The target is a VapC45 PIN like domain-containing protein from Longimicrobium. Its site consists of an exposed loop and the helices around it, and the binder is a nanobody (VHH).

Target sequence: MAQGRVTLLFDANLPPGLVDALTSLGEPVMHVSQIFAPGTPDETWIRYAGDRNWCIVSRDVNITRNAHEAAALRECGVGAFFLLPGKRSPRLCQIIQATIRHWPEIKRLAASEARPFQYQIGERGIKRFR

Starting nanobody: EVQLLESGGGEVQPGGSLRLSCAASGFTFSGIPMHWYRQAPGKQREWVSTIGDPDDIYYASSVKGRFTISRDNAKNTLYLQMSSLRAEDTAVYYCAKSLGTRLPSGLEWYWGQGTLVTVKP

Modelled complex:
Amino acid sequence: MAQGRVTLLFDANLPPGLVDALTSLGEPVMHVSQIFAPGTPDETWIRYAGDRNWCIVSRDVNITRNAHEAAALRECGVGAFFLLPGKRSPRLCQIIQATIRHWPEIKRLAASEARPFQYQIGERGIKRFR
Amino acid sequence: EVQLLESGGGEVQPGGSLRLSCAASGFTFSGIPMHWYRQAPGKQREWVSTIGDPDDIYYASSVKGRFTISRDNAKNTLYLQMSSLRAEDTAVYYCAKSLGTRLPSGLEWYWGQGTLVTVKP
């Protein structure tokens, strides 16, 4: 657990620039577009992450509601973090602020929590989405 | 310079088979995930299959069971064995890889020029 760093794979609808910034700081992150081109189903990159014991980061809770994507989360034991700061349409700066504010705890949970798990990352805190 | 050259396309009857090849050069081929994508006339490009190593293989549901992706790292070549072909498989097939993360610019993809597969009625 404490020996390894868990890679967090960011959904295509999150800013690639945030991932680039975290990468430049030495954080274990990747953006889906670094692996898959547009036209790739969410199930595919979710299963890809699960096979590598990575976690995913997304702003789209519909992943938990679509049959194929929900099955991928369960079957591959995927840990997922959902960036939901504020109401329905958070601005880019709110997403970035929530990510940075909670980043140490996101990493700790990614490394320590039994899988599968789903956490909601809000403006002021992280709670199990469950 | 990264180059990806597809070959093996052609016309085939429904139920037939084709084997596509992609010769890769300009980068270290082994250990890099490689992909097949396809684009039918008037449609968006769609993902077909991905291979990382022999146990790391993924297929689109529309081709699973009919297509087999493989690679030969000694020859720097990616393959797609297509069988039980249908009219819906008619498309230009592309070999592809991602460039990786680039700051501050966007991500680039390397694509081959494509090879046309036509399944005649």

Numbering is sequential along each chain and follows no antibody scheme. All structures are computed, so every effect on binding is a prediction and not a measurement.

The target loop runs from F36 to P41. At the start, binder H35, Y37, W47, T50, W109 and W111 surround it. Binder D56 and Y58, in CDR2, meet the target helix carrying Y48, D51 and R52, while S98 and L107, in CDR3, contact target Q34.

L103Y+L107I is predicted to improve binding greatly. In CDR3, L103 has no stable partner, whereas Y103 lies against target D20, T23 and S24, and neighboring P104 gains contact with target P16, V19 and D20. I107 keeps the leucine's contact with target Q34 but not with S33. The broad, polar-tipped tyrosine plausibly seats CDR3 on this partly polar helix, though the two changes are not tested separately here. Both are carried forward in the running best.

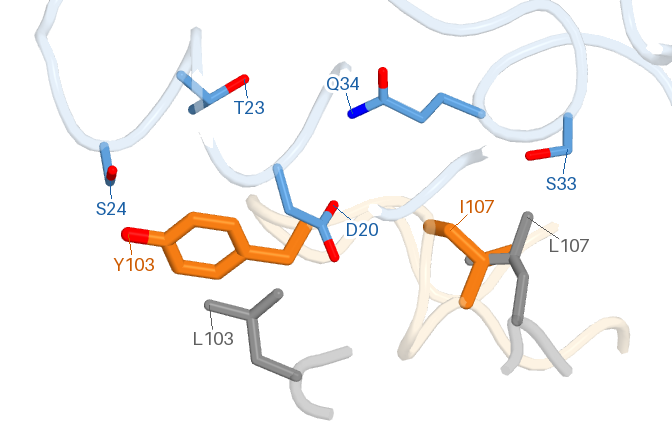
L103Y+L107I, with old side chains in gray overlaid on the new pose, new ones in orange, and target D20, T23, S24, S33 and Q34 in blue. Each close-up shows one of several predicted models, with close polar atoms joined by dashes; only those that persist from model to model count as bonds in the text.

S98N+L99T is predicted to be very harmful. S98 hydrogen bonds to the backbone of target Q34. N98 reaches the backbone of S33 as well, but binder W109 loses its own bond there. Position 99 makes no lasting contact either way. The longer amide may compete with the tryptophan, and the running best is unchanged.

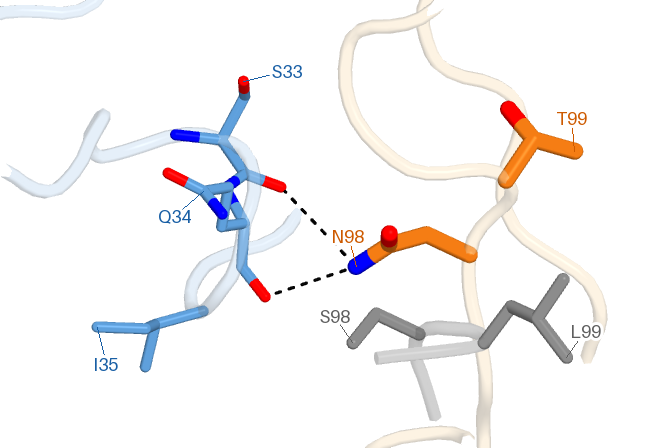
S98N+L99T beside target S33, Q34 and I35.

Y58W+Y103K+S105L is predicted to impair binding severely. The variant has no reliable pose, so only the old contacts offer clues. Y58 rests on target Y48 and hydrogen bonds to D51 and R52, while binder S105 bonds to target D20. All three changes remove a hydroxyl, and lysine also gives up the ring at 103.

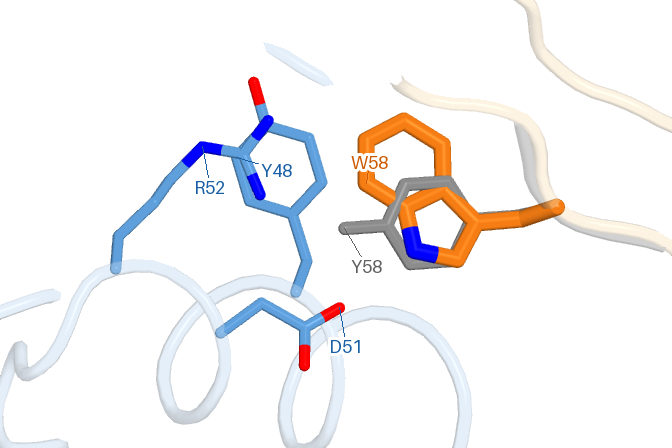
Y58W overlaid on the earlier pose, with target Y48, D51 and R52.

Y58S+Y103F+S105Q is also predicted to be very harmful, and its placement is uncertain. Phenylalanine preserves the ring at 103, but serine is probably too short to span target Y48, D51 and R52 as Y58 does. Glutamine may be too long to reproduce the bond from S105 to target D20.

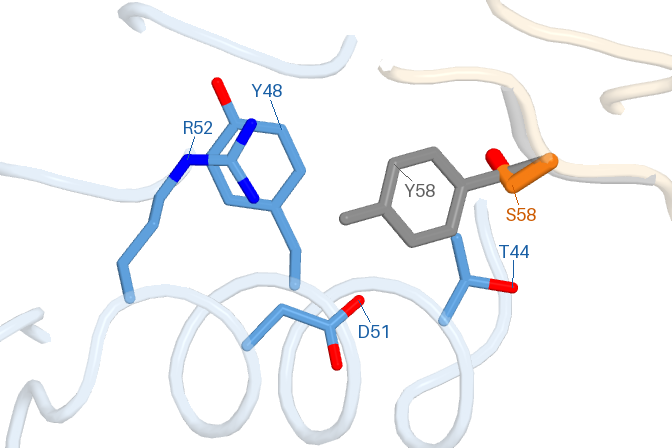
Y58S on the earlier pose, near target T44, Y48, D51 and R52.

With I32Y+G52I+Y103L, predicted binding is greatly impaired. Position 32 stays off the target, I52 gains contact with target I35 and Y48, and L103 trades target T23 and S24 for P16, V19, H31 and Q34 while staying on D20. The pose shifts and adds contacts around the target loop, but binder W47 loses its backbone bond to target G39, and Y58 its bonds to target D51 and R52. The new packing apparently does not repay those losses.

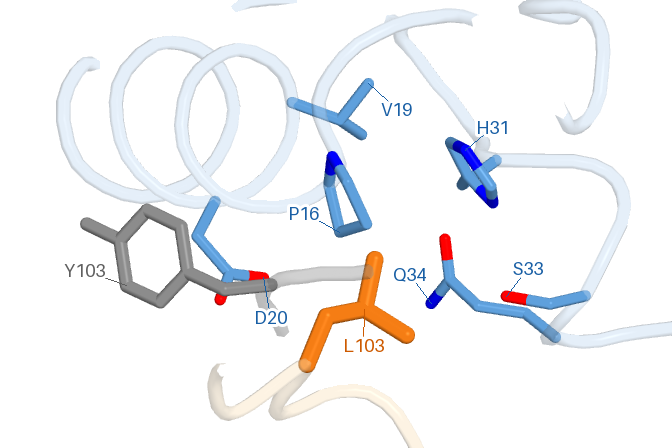
Y103L with the old binder overlaid on the new pose, among target P16, V19, D20, H31 and Q34.

S98G+R102K+P104G is predicted to impair binding sharply, leaving no dependable pose. In the running best, P104 nestles among target P16, V19, D20, H31 and Q34, R102 leans on target T23, and both S98 and R102 bond to target Q34. The glycines remove contacting side chains and probably loosen CDR3.

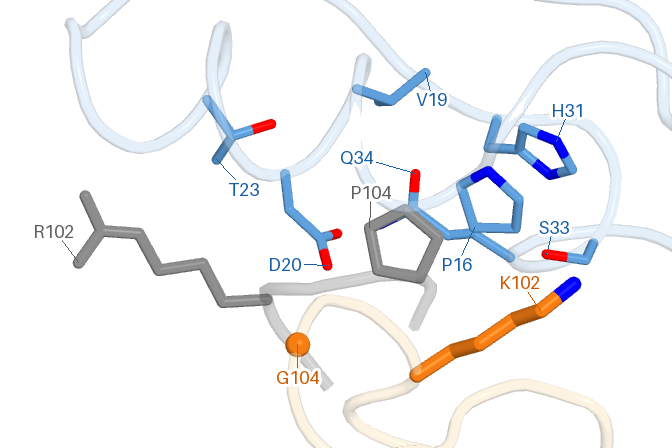
P104G+R102K on the earlier pose, with target P16, V19, D20, T23, H31 and Q34.

D56N+Y58H+R102T is predicted to be very harmful, and the binder cannot be placed with confidence. Neutral asparagine cannot keep the salt bridge from D56 to target R52, and histidine has less reach than Y58. Threonine may also forfeit the packing of R102 against target T23.

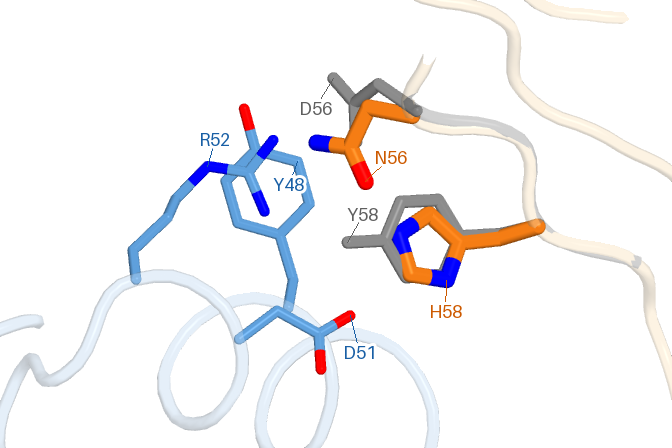
Y58H+D56N on the earlier pose, facing target Y48, D51 and R52.

For D56K+Y58R+T101V, the prediction is again much impaired binding, without a settled pose. T101 only grazes target Q34, so suspicion falls more on CDR2, where two positive side chains would replace the partners of the positive target R52.

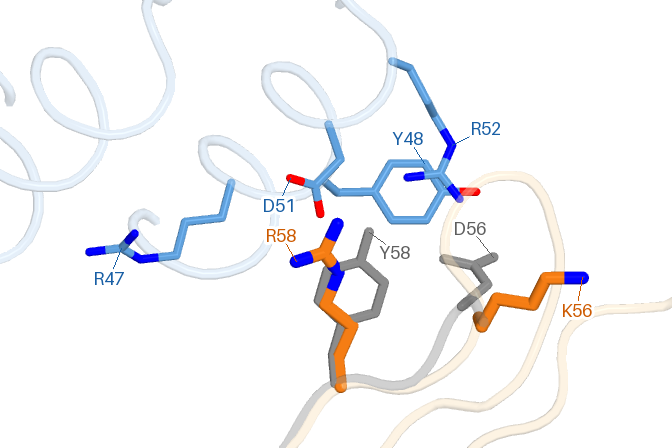
Y58R+D56K on the earlier pose, with target R47, Y48, D51 and R52.

T50E+Y58I+Y103N is predicted to be strongly harmful. No trustworthy pose emerges. T50 normally sits against target F36, where burying a carboxylate would likely be costly, and the other changes remove the tyrosine rings that rest on two target helices.

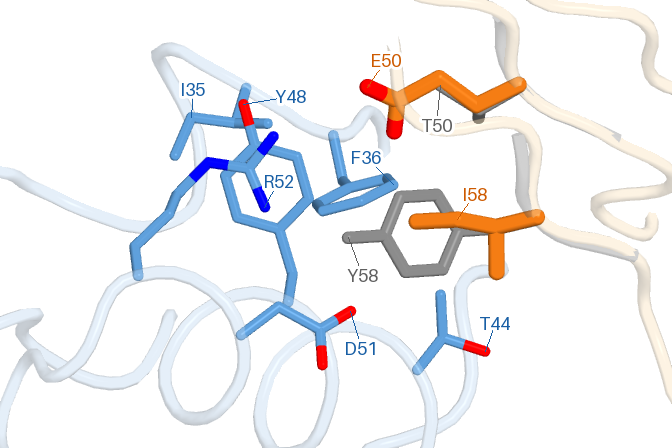
Y58I+T50E on the earlier pose, near target F36, Y48, D51 and R52.

D56K+P104W+W109L is predicted to impair binding heavily, and the new contacts are uncertain. Lysine reverses the charge facing target R52, and tryptophan may be too large for the niche P104 fills. Leucine lacks both the broad ring that W109 lays across target I35, F36 and A37 and the ring NH that can bond to the S33 backbone.

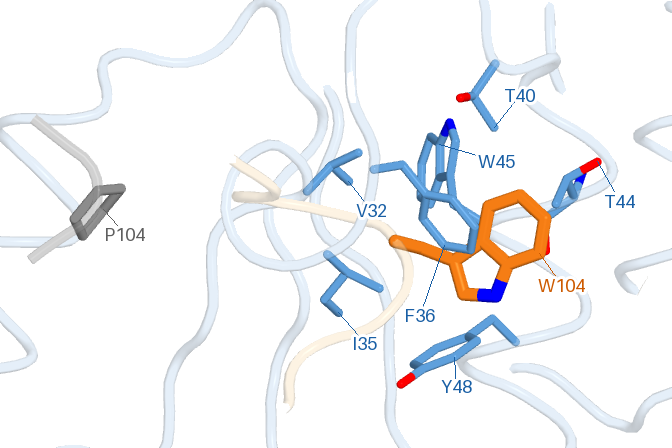
P104W on the earlier pose, with target V32, I35, F36, T40, T44, W45 and Y48.

Y58R+S98N+Y103H is predicted to be very harmful, with no convincing pose. Arginine might pair with target D51, but would also face R52, whereas the Y58 hydroxyl can partner either charge. N98 may again disturb binder W109, and histidine offers the target helix less surface than Y103.

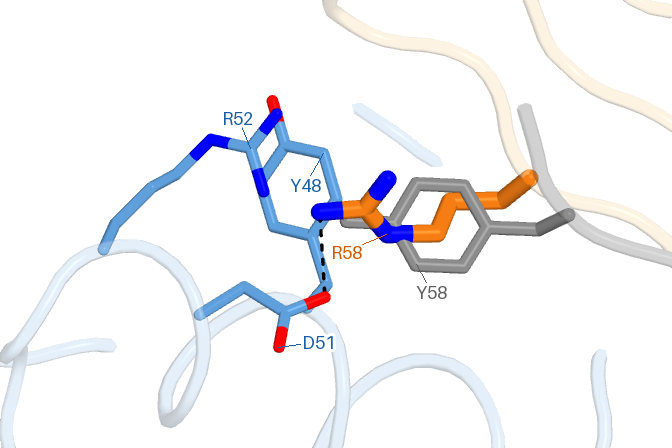
Y58R with target Y48, D51 and R52.

D56E+Y58F+R102H is predicted to impair binding greatly, and its pose is unresolved. The charge at 56 and the ring at 58 survive, but phenylalanine cannot hydrogen bond to target D51 and R52. A longer acid at 56, or altered packing against target T23 at 102, could add to the cost.

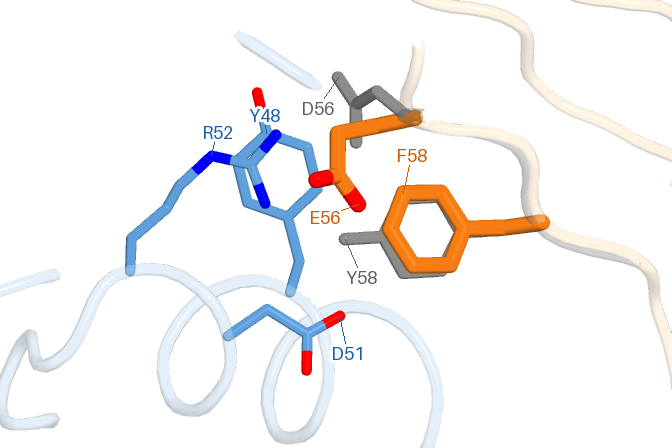
Y58F+D56E on the earlier pose, beside target Y48, D51 and R52.

G52I+Y58F+L99T is likewise predicted to be very harmful and yields no reliable placement. Neither G52 nor L99 has a steady target partner in the running best. That makes the missing Y58 hydroxyl a likely cause, although it is not isolated.

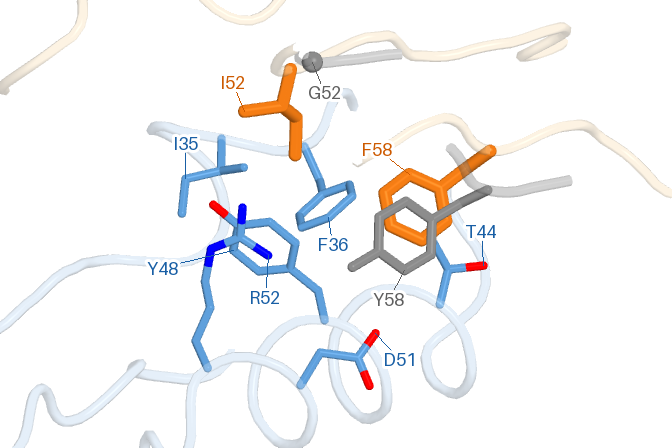
Y58F+G52I with target I35, F36, T44, Y48, D51 and R52.

A large impairment is predicted for Y58K+Y103R+S105R. The pose is uncertain, but the variant exchanges two packed rings and a small hydrogen bonding group for long, flexible cations. Target D20 and D51 are acidic, yet opposite charge seems a poor substitute for the existing fit.

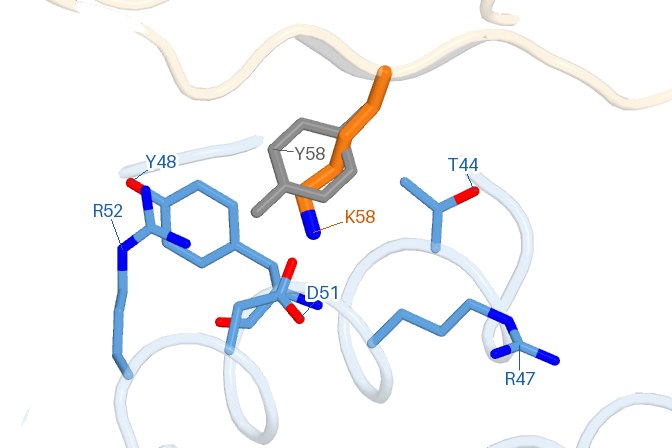
Y58K on the earlier pose, near target R47, Y48, D51 and R52.

G52V+I107L+E108K is predicted to be strongly harmful, and the binder finds no clear pose. I107 touches target Q34, while G52 and E108 have no persistent contacts, so the contacts do not explain a loss this large. The running best still carries only L103Y+L107I.

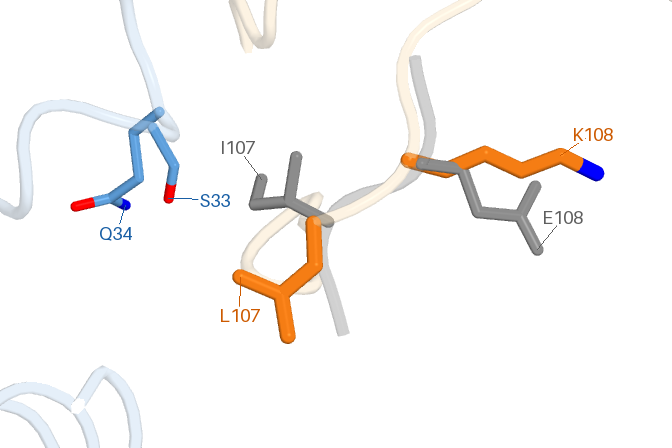
I107L+E108K on the earlier pose, with target S33 and Q34.

G52I+L99S+G106D is predicted to be helpful. Where glycine has no steady contact, I52 brushes target Y48 and R52. Positions 99 and 106 remain without stable partners, but the backbone of binder T101 gains a hydrogen bond to target Q34. The changes may subtly settle CDR3 or fill space beside CDR2, and none can take the credit alone. All three join the running best.

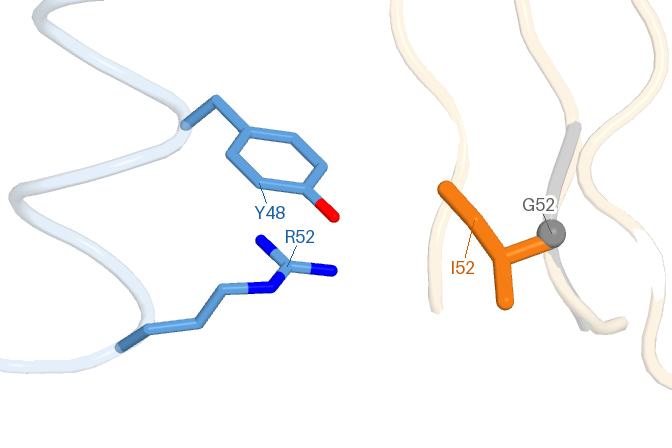
G52I next to target Y48 and R52.

F29I+I107L is predicted to impair binding. Position 29, in CDR1, stays clear of the target. L107 adds target S33 to the Q34 contact, and binder I52 packs more fully against target Y48, but binder W47 loses its backbone bond to target G39. That loss may outweigh the added packing, and neither change is kept.

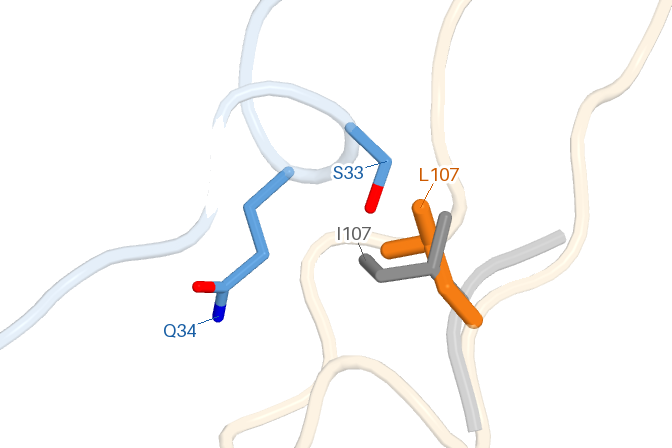
I107L beside target S33 and Q34.

The best design overall is the start plus G52I+L99S+Y-bearing CDR3 changes L103Y+G106D+L107I, which together are predicted to improve binding greatly.

Final sequence: EVQLLESGGGEVQPGGSLRLSCAASGFTFSGIPMHWYRQAPGKQREWVSTIIDPDDIYYASSVKGRFTISRDNAKNTLYLQMSSLRAEDTAVYYCAKSSGTRYPSDIEWYWGQGTLVTVKP

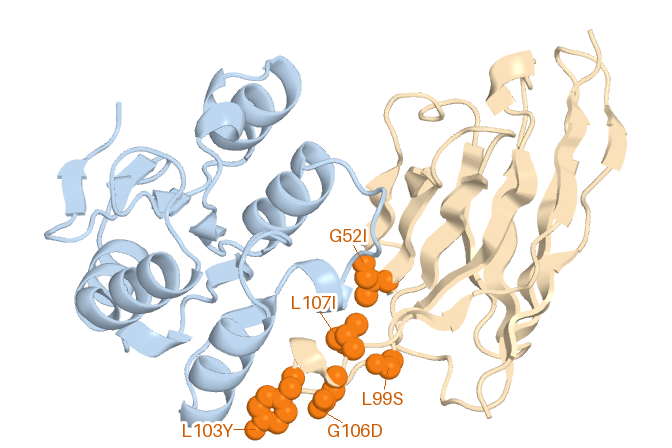
The final complex, with the target in pale blue, the binder in pale orange, and side chains that differ from the start as orange spheres.

The predictions favor a binder that holds the target loop and the helices on both sides. At the loop, they favor aromatic residues that both pack and hydrogen bond to the target backbone, namely binder H35, Y37, W47 and W109, supported by W111 and a small, uncharged T50. Against target Y48, D51 and R52, they favor aspartate at binder 56 and tyrosine at 58, with isoleucine at 52 acceptable in the right combination. In CDR3, they favor Y103 and a compact, rigid P104 on the helix around target D20, and small hydroxyl side chains at 98 and 105. Binder I107 and the backbones of T101 and R102 hold target Q34.

Because every variant combines changes, these preferences are inferences. The predictions argue against replacing binder Y58, even with phenylalanine, putting positive charge opposite target R52, swapping binder P104 for glycine or tryptophan, and gaining packing at the expense of the hydrogen bonds made by binder W47, Y58 and W109.